User: The target is the phosphocarrier protein HPr from Bacillota.

Target sequence: MKEVVYMIVNRLGIHARPAAEIAKIASKYDCDVNLLGNNKQANAKSLLMIMALGIKNGQEVTIAVNGPDEDKAIEALDVLISNNFYED

Starting nanobody sequence: QVQLVESGGALVQPGGSLRLSCAASGFTFSIYTMRWYRQAPGKEREWVAAIIIGTGSTTYEDSVKGRFTISRDDARNTVYLQMNSLKPEDTAVYYCAAKERLYDPGDRLYLGPMHWGQGTQVTVSS

Backbone model:
């Protein structure tokens, strides 16, 4: 199991489009992927659960992965999140 | 100080092959993830492939999967991108990048800042 922390710096935070991109990527890998933020946890394979976290610009989110593909999932998600979901 | 120098970019015909190299220095190679990115004219830089040096685990962007292979030579601190079945849409400047993986002995993984090379031009044209 591994955890990575990100500061969310795109202006709209984790709204529907970033949530959909996270879920799409997470669903490709054989591991559990969870987002933690605002004292809540979301299955990162579920767009609706990710949106329910309500993560906004300036907040931190933790990605927790556990399973055979955890390293691959972290790499792919880091590409997206470190590039601010390709949004300003 | 991290330094990355790409080489091997060239003009090739569609369907051809090319191998890019990225020579790395100034850091402990084994604790890094190494990545290839590319940037076509007028487009944003996009990720292509990654290798976690310590484990050898590889990941690929969907459009290159099965055609491109990322690999390493630990003795030379070098990462390669073998590109086969090249298409005109693969035309871009290819960048090597490095990101430190910092382990907490527990479960916490911290990813360091991205370090970039200067790029090498790949042109696929008939």
């Amino acid at each position: 199991m591994k955890e990575v922390v990100y500061m969310i710096v795109n202006r709209l935070g984790i709204h529907a489009r970033p949530a959909a991109e996270i879920a799409k990527i997470a669903s490709k890998y054989d591991c559990d992927v969870n987002l933690l933020g605002n004292n809540k946890q979301a299955n990162a394979k579920s767009l609706l659960m990710i949106m329910a976290l309500g993560i906004k610009n300036g907040q931190e989110v933790t990605i927790a992965v556990n399973g055979p593909d955890e390293d691959k999932a972290i790499e792919a998600l880091d590409v997206l999140i470190s590039n601010n979901f390709y949004e300003d | 100080q991290v330094q990355l120098v790409e080489s091997g970019g060239a003009l090739v015909q569609p369907g051809g092959s090319l191998r890019l190299s990225c020579a790395a220095s100034g850091f402990t190679f084994s604790i890094y993830t190494m990545r290839w990115y590319r940037q076509a004219p007028g487009k944003e830089r996009e990720w292509v492939a990654a290798i976690i040096i310590g484990t050898g685990s590889t990941t690929y962007e969907d459009s290159v999967k099965g055609r491109f292979t990322i690999s390493r030579d630990d003795a030379r601190n070098t990462v390669y991108l073998q590109m086969n079945s090249l298409k005109p849409e693969d035309t871009a400047v290819y960048y090597c990048a490095a990101k430190e993986r910092l382990y907490d002995p527990g479960d916490r993984l911290y990813l360091g800042p991205m370090h970039w090379g200067q790029g090498t031009q790949v042109t696929v044209s008939s």

Advisor: Every structure and outcome here is a computed prediction, with no lab measurement behind it.

User: Numbering each chain sequentially, the first round is T55D+Y103L. The binder's T55, in CDR2, grazes target D71, and Y103, in CDR3, rests against target K2. How does the pair change affinity?

Advisor: It probably raises it, by a large predicted margin, and this variant becomes the baseline. L103 still meets target K2, while D55 puts a negative charge near target D71. That looks unfavorable, so the smaller side chain at 103 may be what helps, but neither change is tested alone.

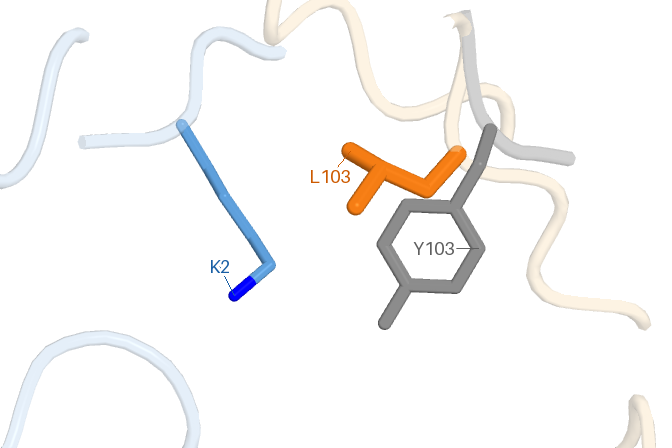
Y103L beside target K2, with the old side chain gray, the new one orange and target residues blue. Throughout, dashed lines are the polar contacts of just the one model drawn; the text counts only contacts that most of the models share.

User: Next is D55P, replacing the aspartate near target D71. Does it hurt binding?

Advisor: Yes, predicted binding suffers badly, and D55 stays. No reliable bound arrangement emerges. Proline removes the like-charge pairing, but it also restricts the backbone and lacks an amide hydrogen, which may distort CDR2.

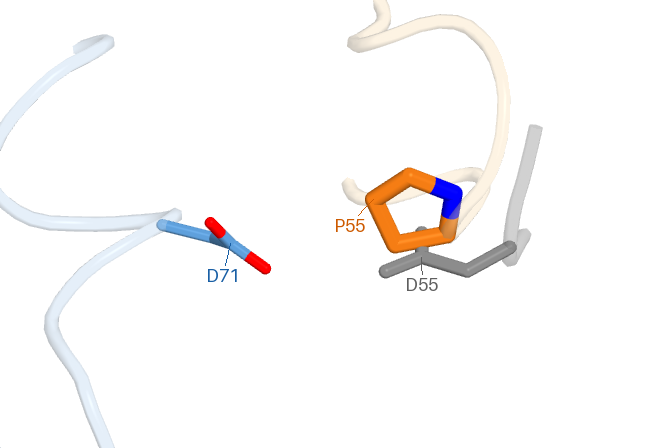
D55P beside target D71.

User: In CDR2, T58 brushes target K72 and T59 leans on it. In CDR3, L111 lies against target V4 and D78. Would T58F+T59S+L111V be expected to raise or lower binding?

Advisor: Lower it, most likely by a lot, so the baseline holds. The binder cannot be placed with confidence. Trimming two packing side chains may leave gaps, and phenylalanine may crowd its neighbors, but their effects cannot be separated.

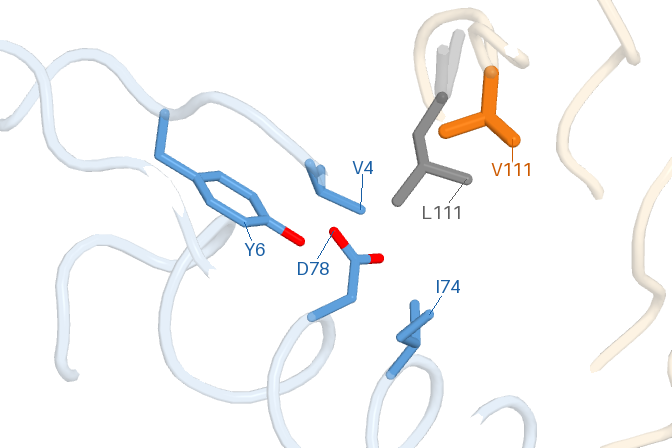
L111V laid onto the earlier design's pose, with target V4, Y6, I74 and D78.

User: Does L111F alone, at that same contact with target V4 and D78, weaken or strengthen binding?

Advisor: It strengthens predicted binding and joins the baseline. F111 keeps both contacts and also reaches target I74. The larger ring plausibly fills more of the space between the target's strand and helix. Elsewhere, binder R35 now touches target V79, and binder R101 comes near the similarly charged target K2.

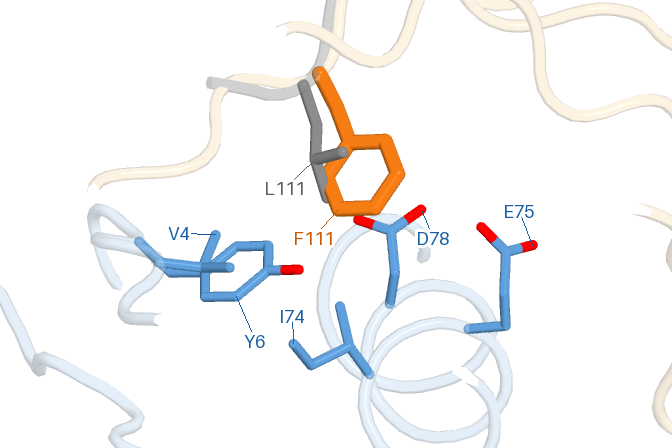
L111F among target V4, Y6, I74, E75 and D78.

User: L109 in CDR3 makes a backbone-to-backbone hydrogen bond with target E3 and nestles against target V4 and I74. Tell me whether L109Y leaves binding better or worse.

Advisor: Much worse in the prediction, so L109 stays. The model finds no convincing complex. Tyrosine's long, rigid, hydroxyl-tipped side chain may not fit this hydrophobic spot without pulling the paired backbones apart.

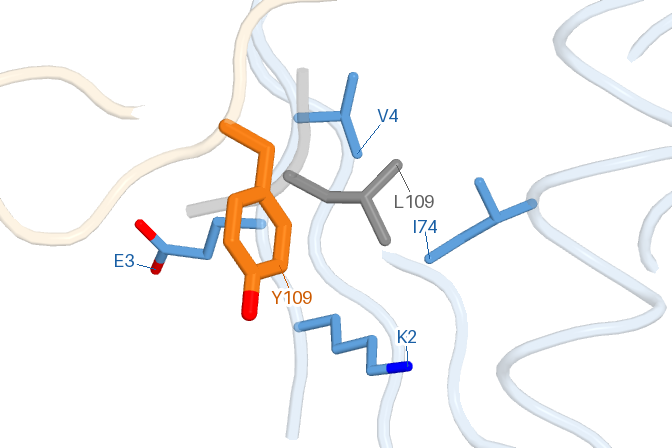
L109Y with target K2, E3, V4 and I74.

User: K99 in CDR3 forms a salt bridge with target D78 and a hydrogen bond with target S82. Would you keep K99N or drop it?

Advisor: Drop it; modelled binding falls sharply. The binder's placement becomes uncertain. Asparagine is neutral and shorter than lysine, so it gives up the salt bridge and probably cannot reach the serine either.

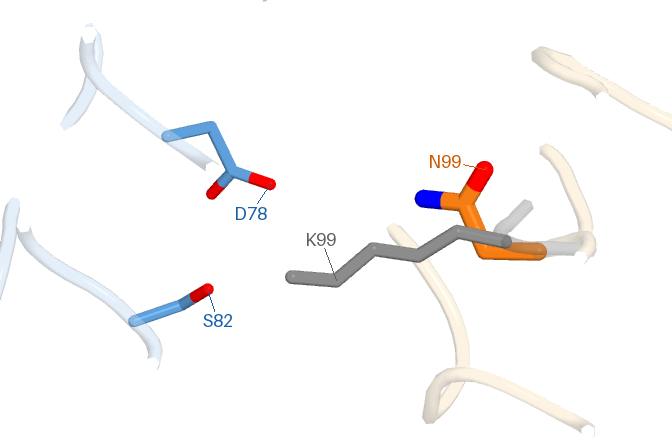
K99N laid onto the earlier design's pose, with target D78 and S82.

User: Binder D55 sits near target D71, L103 touches target K2, and L109 meets target E3, V4 and I74. How does D55T+L103I+L109I change affinity?

Advisor: It is predicted to raise it, and all three changes enter the baseline. T55 has no consistent target contact, and I103 stays on target K2. I109 keeps the backbone bond to target E3 and the contact with I74, but touches K2 instead of V4. Binder D107 shifts its packing from target M1 to K2. Relief of charge repulsion could help, as could isoleucine's preference for an extended backbone, though no single change can take the credit.

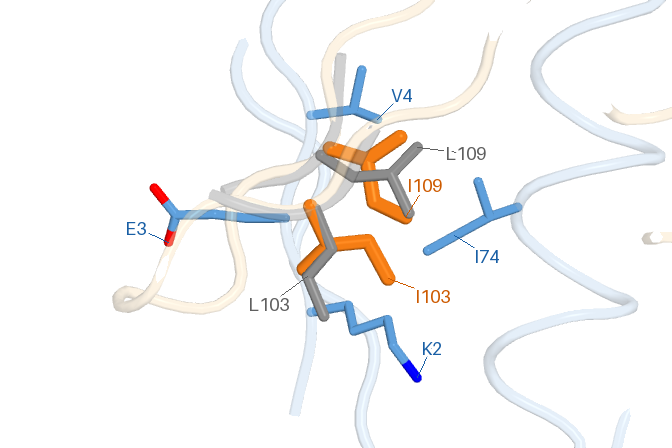
L109I and L103I with target K2, E3, V4 and I74.

User: I52 in CDR2 lies across target D71 and E75, and binder F111 covers target V4, I74 and D78. Does I52P+F111E hurt binding?

Advisor: Yes, the predicted loss is large, and the baseline stands. The binder docks differently, with P52 against target E3 and E111 just skimming target N39 and T62. In the original arrangement, glutamate would bring a negative charge into a hydrophobic patch beside target D78. That may drive the move, although proline could also reshape CDR2.

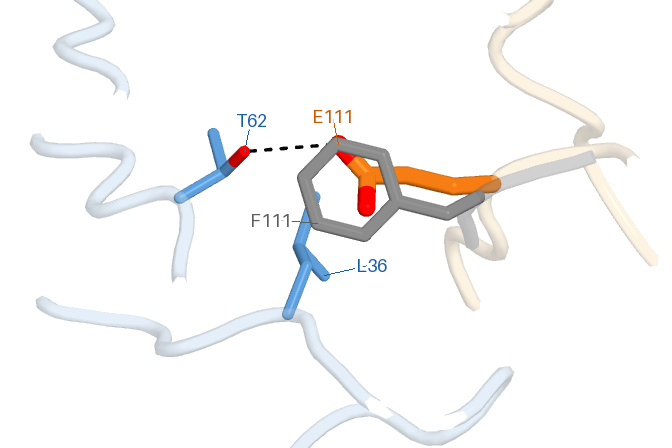
F111E with the old binder laid onto the new pose, showing target L36 and T62.

User: T33 in CDR1 touches and hydrogen-bonds to target E75. R108 in CDR3 forms a salt bridge with target E3 and lies along V5. Would T33N+R108Y be expected to raise or lower binding?

Advisor: Lower it, most likely steeply, so neither is kept. There is no dependable complex to inspect. Tyrosine cannot replace arginine's charge, and asparagine may miss threonine's hydrogen-bond geometry; either could be responsible.

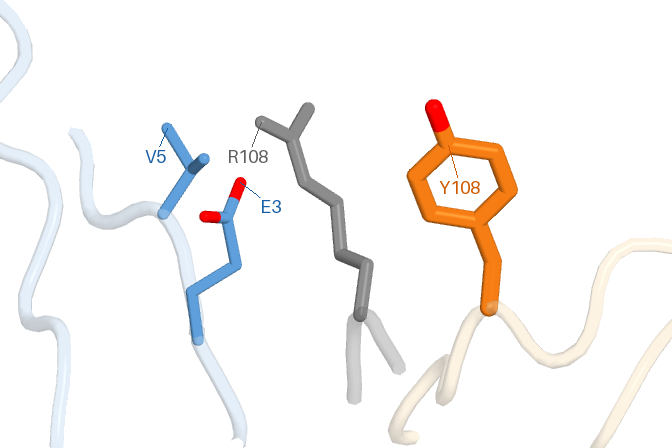
R108Y laid onto the earlier design's pose, with target E3 and V5.

User: Binder R35, in CDR1, makes salt bridges to target E75 and D78 and touches V79. Does R35K weaken or strengthen binding?

Advisor: It greatly weakens predicted binding, so R35 stays. The model cannot settle on a binding position, even with the positive charge preserved. Arginine's broad guanidinium group can span two carboxylates, which lysine's single amino group probably cannot manage here.

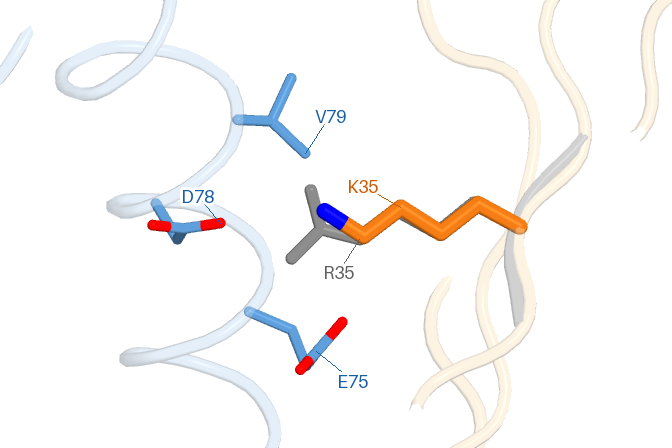
R35K laid onto the earlier design's pose, with target E75, D78 and V79.

User: In the current baseline, binder T59 rests on target Y29 and K72. Tell me whether T59I leaves binding better or worse.

Advisor: Neither; predicted binding looks about equal, and the baseline keeps T59. I59 retains both contacts and adds target E75 and A76. Binder A50 also meets target E75, and binder S57 meets target K72. The contacts do not explain why this extra packing brings no gain.

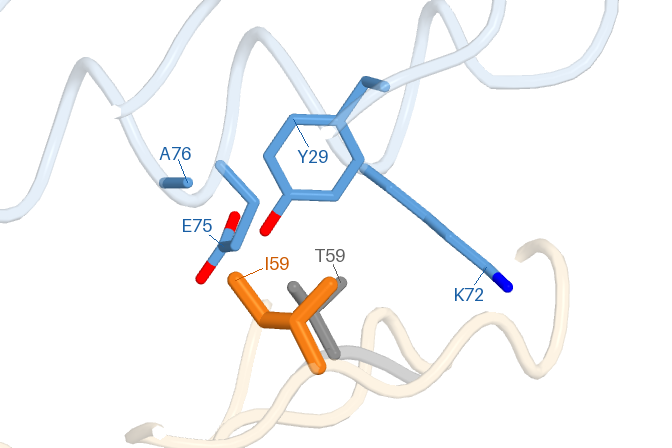
T59I with target Y29, K72, E75 and A76.

User: R35N+R108I replaces two binder arginines, the first paired with target E75 and D78, the second with target E3. Would you keep it or drop it?

Advisor: Drop it; binding is expected to suffer heavily. No trustworthy docking results. Both replacements are neutral, so lost salt bridges on the target's helix and strand are a likely cause, with each one's share unknown.

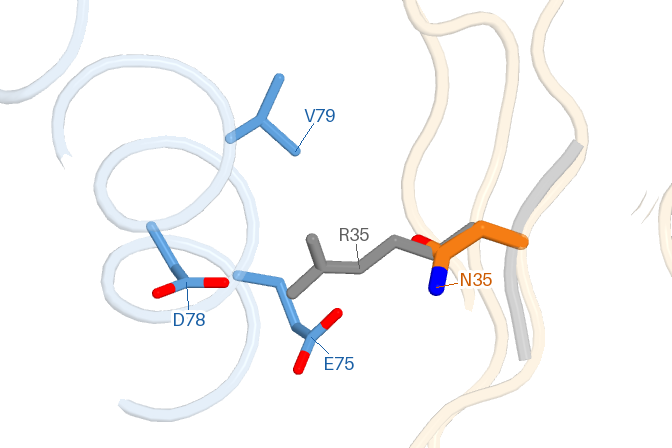
R35N laid onto the earlier design's pose, with target E75, D78 and V79.

User: Binder I52 contacts target D71 and E75, while I103 contacts target K2. How does I52H+I103W change affinity?

Advisor: It probably lowers it, by a wide computed margin, so both isoleucines remain. The complex is too uncertain to read contacts from. Histidine is more polar and tryptophan much bulkier, and either ring could fit poorly where a compact aliphatic side chain sits.

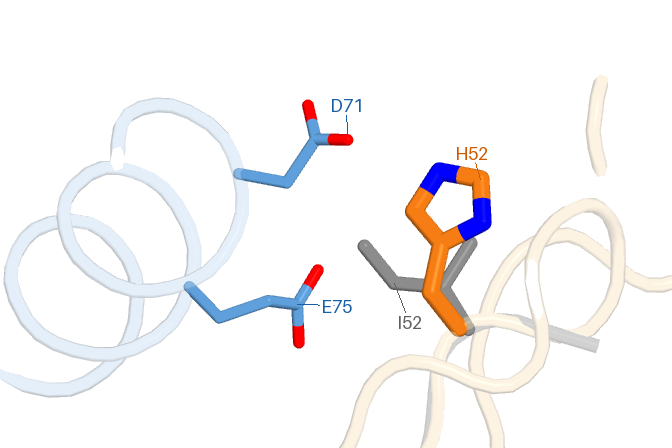
I52H laid onto the earlier design's pose, with target D71 and E75.

User: In CDR3, D107 and I109 both touch target K2 and bond to the backbone of target E3, and I109 also meets target I74. Binder P113 has no lasting target contact. Does D107G+I109L+P113G hurt binding?

Advisor: Yes, it hurts predicted binding, though not drastically, and the baseline is unchanged. G107 only grazes target M1, K2 and E3. L109 keeps its backbone bond but loses the packing, G113 stays clear of the target, and binder T59 loses target K72. Leucine at 109 works in earlier baselines, so the two glycines may be loosening the loop, but that is not isolated.

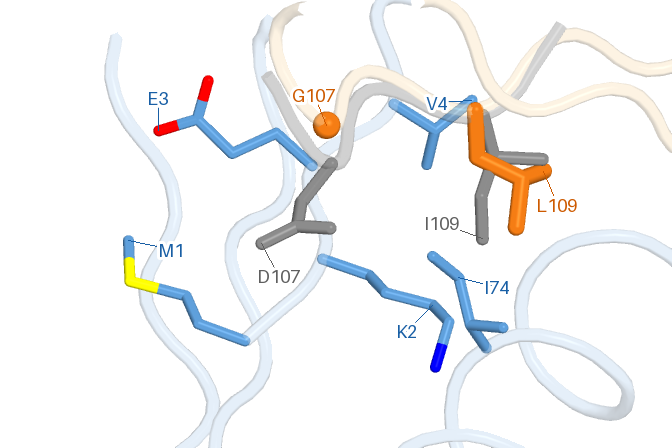
I109L and D107G with target M1, K2, E3, V4 and I74.

User: Would I109Q alone, replacing the side chain against target K2 and I74, be expected to raise or lower binding?

Advisor: Lower it, most likely severely, so I109 stays. The prediction offers no clear bound position. Glutamine could still make the backbone bond in principle, which suggests that its polar amide is a poor substitute for hydrophobic packing against target I74.

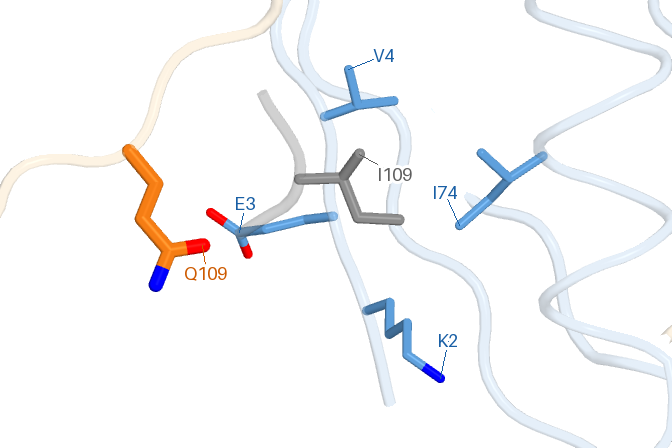
I109Q laid onto the earlier design's pose, with target K2, E3, V4 and I74.

User: Binder T59 touches target Y29 and K72, and binder K99 engages target D78 and S82. Does T59D+K99L weaken or strengthen binding?

Advisor: It weakens modelled binding substantially, and neither change carries forward. The docking is unreliable. Leucine can make neither of lysine's polar interactions, which fits the result for K99N. Aspartate might pair with target K72 or might be costly to bury; this round cannot tell.

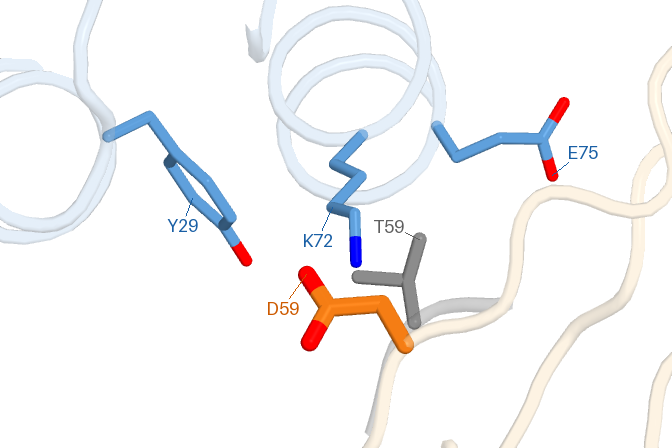
T59D laid onto the earlier design's pose, with target Y29, K72 and E75.

User: Back at the binder arginine that meets target E75, D78 and V79, tell me whether R35S leaves binding better or worse.

Advisor: Far worse, by prediction, so R35 remains. S35 makes no steady contact with the target. Binder K99 gains a salt bridge to target E75 but loses its bond to S82, and binder F111 now touches E75 too. Binder T59 and D107 lose their packing with target Y29 and K2, respectively. Serine seems too short to reach the acidic pair, and the rearrangement apparently cannot compensate.

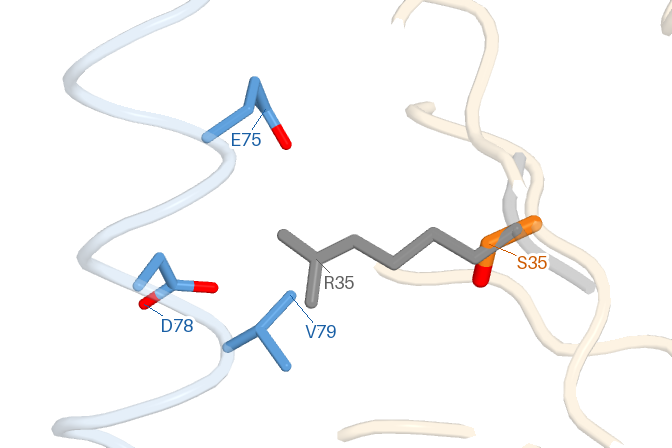
R35S with target E75, D78 and V79.

User: In CDR3, P105 and M114 have no persistent target contact, while F111 sits on target V4, I74 and D78. Would you keep P105L+F111L+M114L or drop it?

Advisor: Drop it; predicted binding is much poorer. No well-defined complex appears. Returning to leucine at 111 undoes an earlier gain, and the other two changes may disturb the loop's shape from outside the interface.

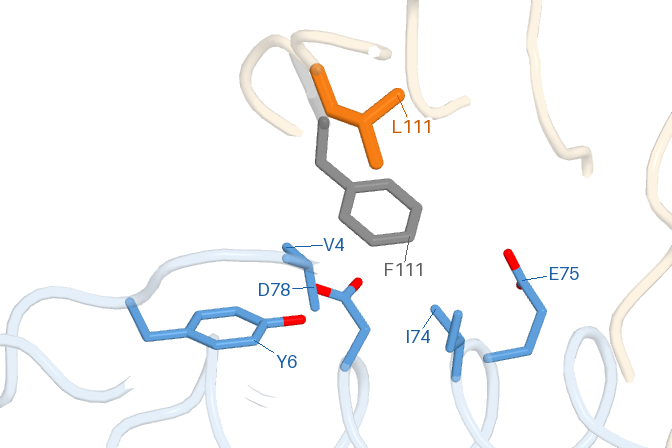
F111L laid onto the earlier design's pose, with target V4, Y6, I74, E75 and D78.

User: Which design comes out best overall?

Advisor: The baseline set in round seven, which differs from the start by Y103I+L109I+L111F and is predicted to bind far better.

Its sequence: QVQLVESGGALVQPGGSLRLSCAASGFTFSIYTMRWYRQAPGKEREWVAAIIIGTGSTTYEDSVKGRFTISRDDARNTVYLQMNSLKPEDTAVYYCAAKERLIDPGDRIYFGPMHWGQGTQVTVSS

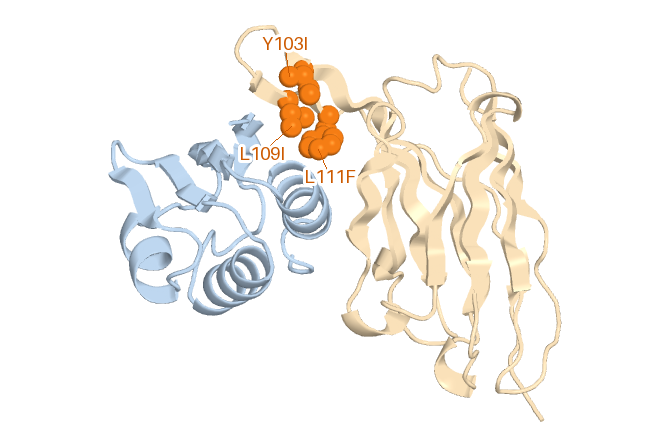
The whole final complex, with the target pale blue, the binder pale orange and side chains that differ from the start as orange spheres.

User: What does this target want from a binder?

Advisor: The predictions favor positive side chains facing its acidic helix: binder R35 to target E75 and D78, K99 to target D78 and S82, and R101 to target D71. The evidence is clearest at 99 and at 35, where even lysine falls short. Binder T33 and I52 add contacts with target E75. In the framework, W47 meets target V79 and D62 pairs with target K28, though these two, like R101, are never varied.

Along the target's first strand, the predictions favor backbone pairing from binder D107 and I109 to target E3, with R108 supplying a salt bridge. They also favor phenylalanine at binder 111, reaching target V4 and I74, and medium aliphatic side chains at 103 and 109. Position 59 accepts threonine or isoleucine.

They argue against removing the charges at 35 or 99, placing tyrosine or glutamine at 109, or putting proline at 55. Glutamate at 111, replacements at 52 or 108, and extra glycines in CDR3 also look unfavorable, though only combined changes support that.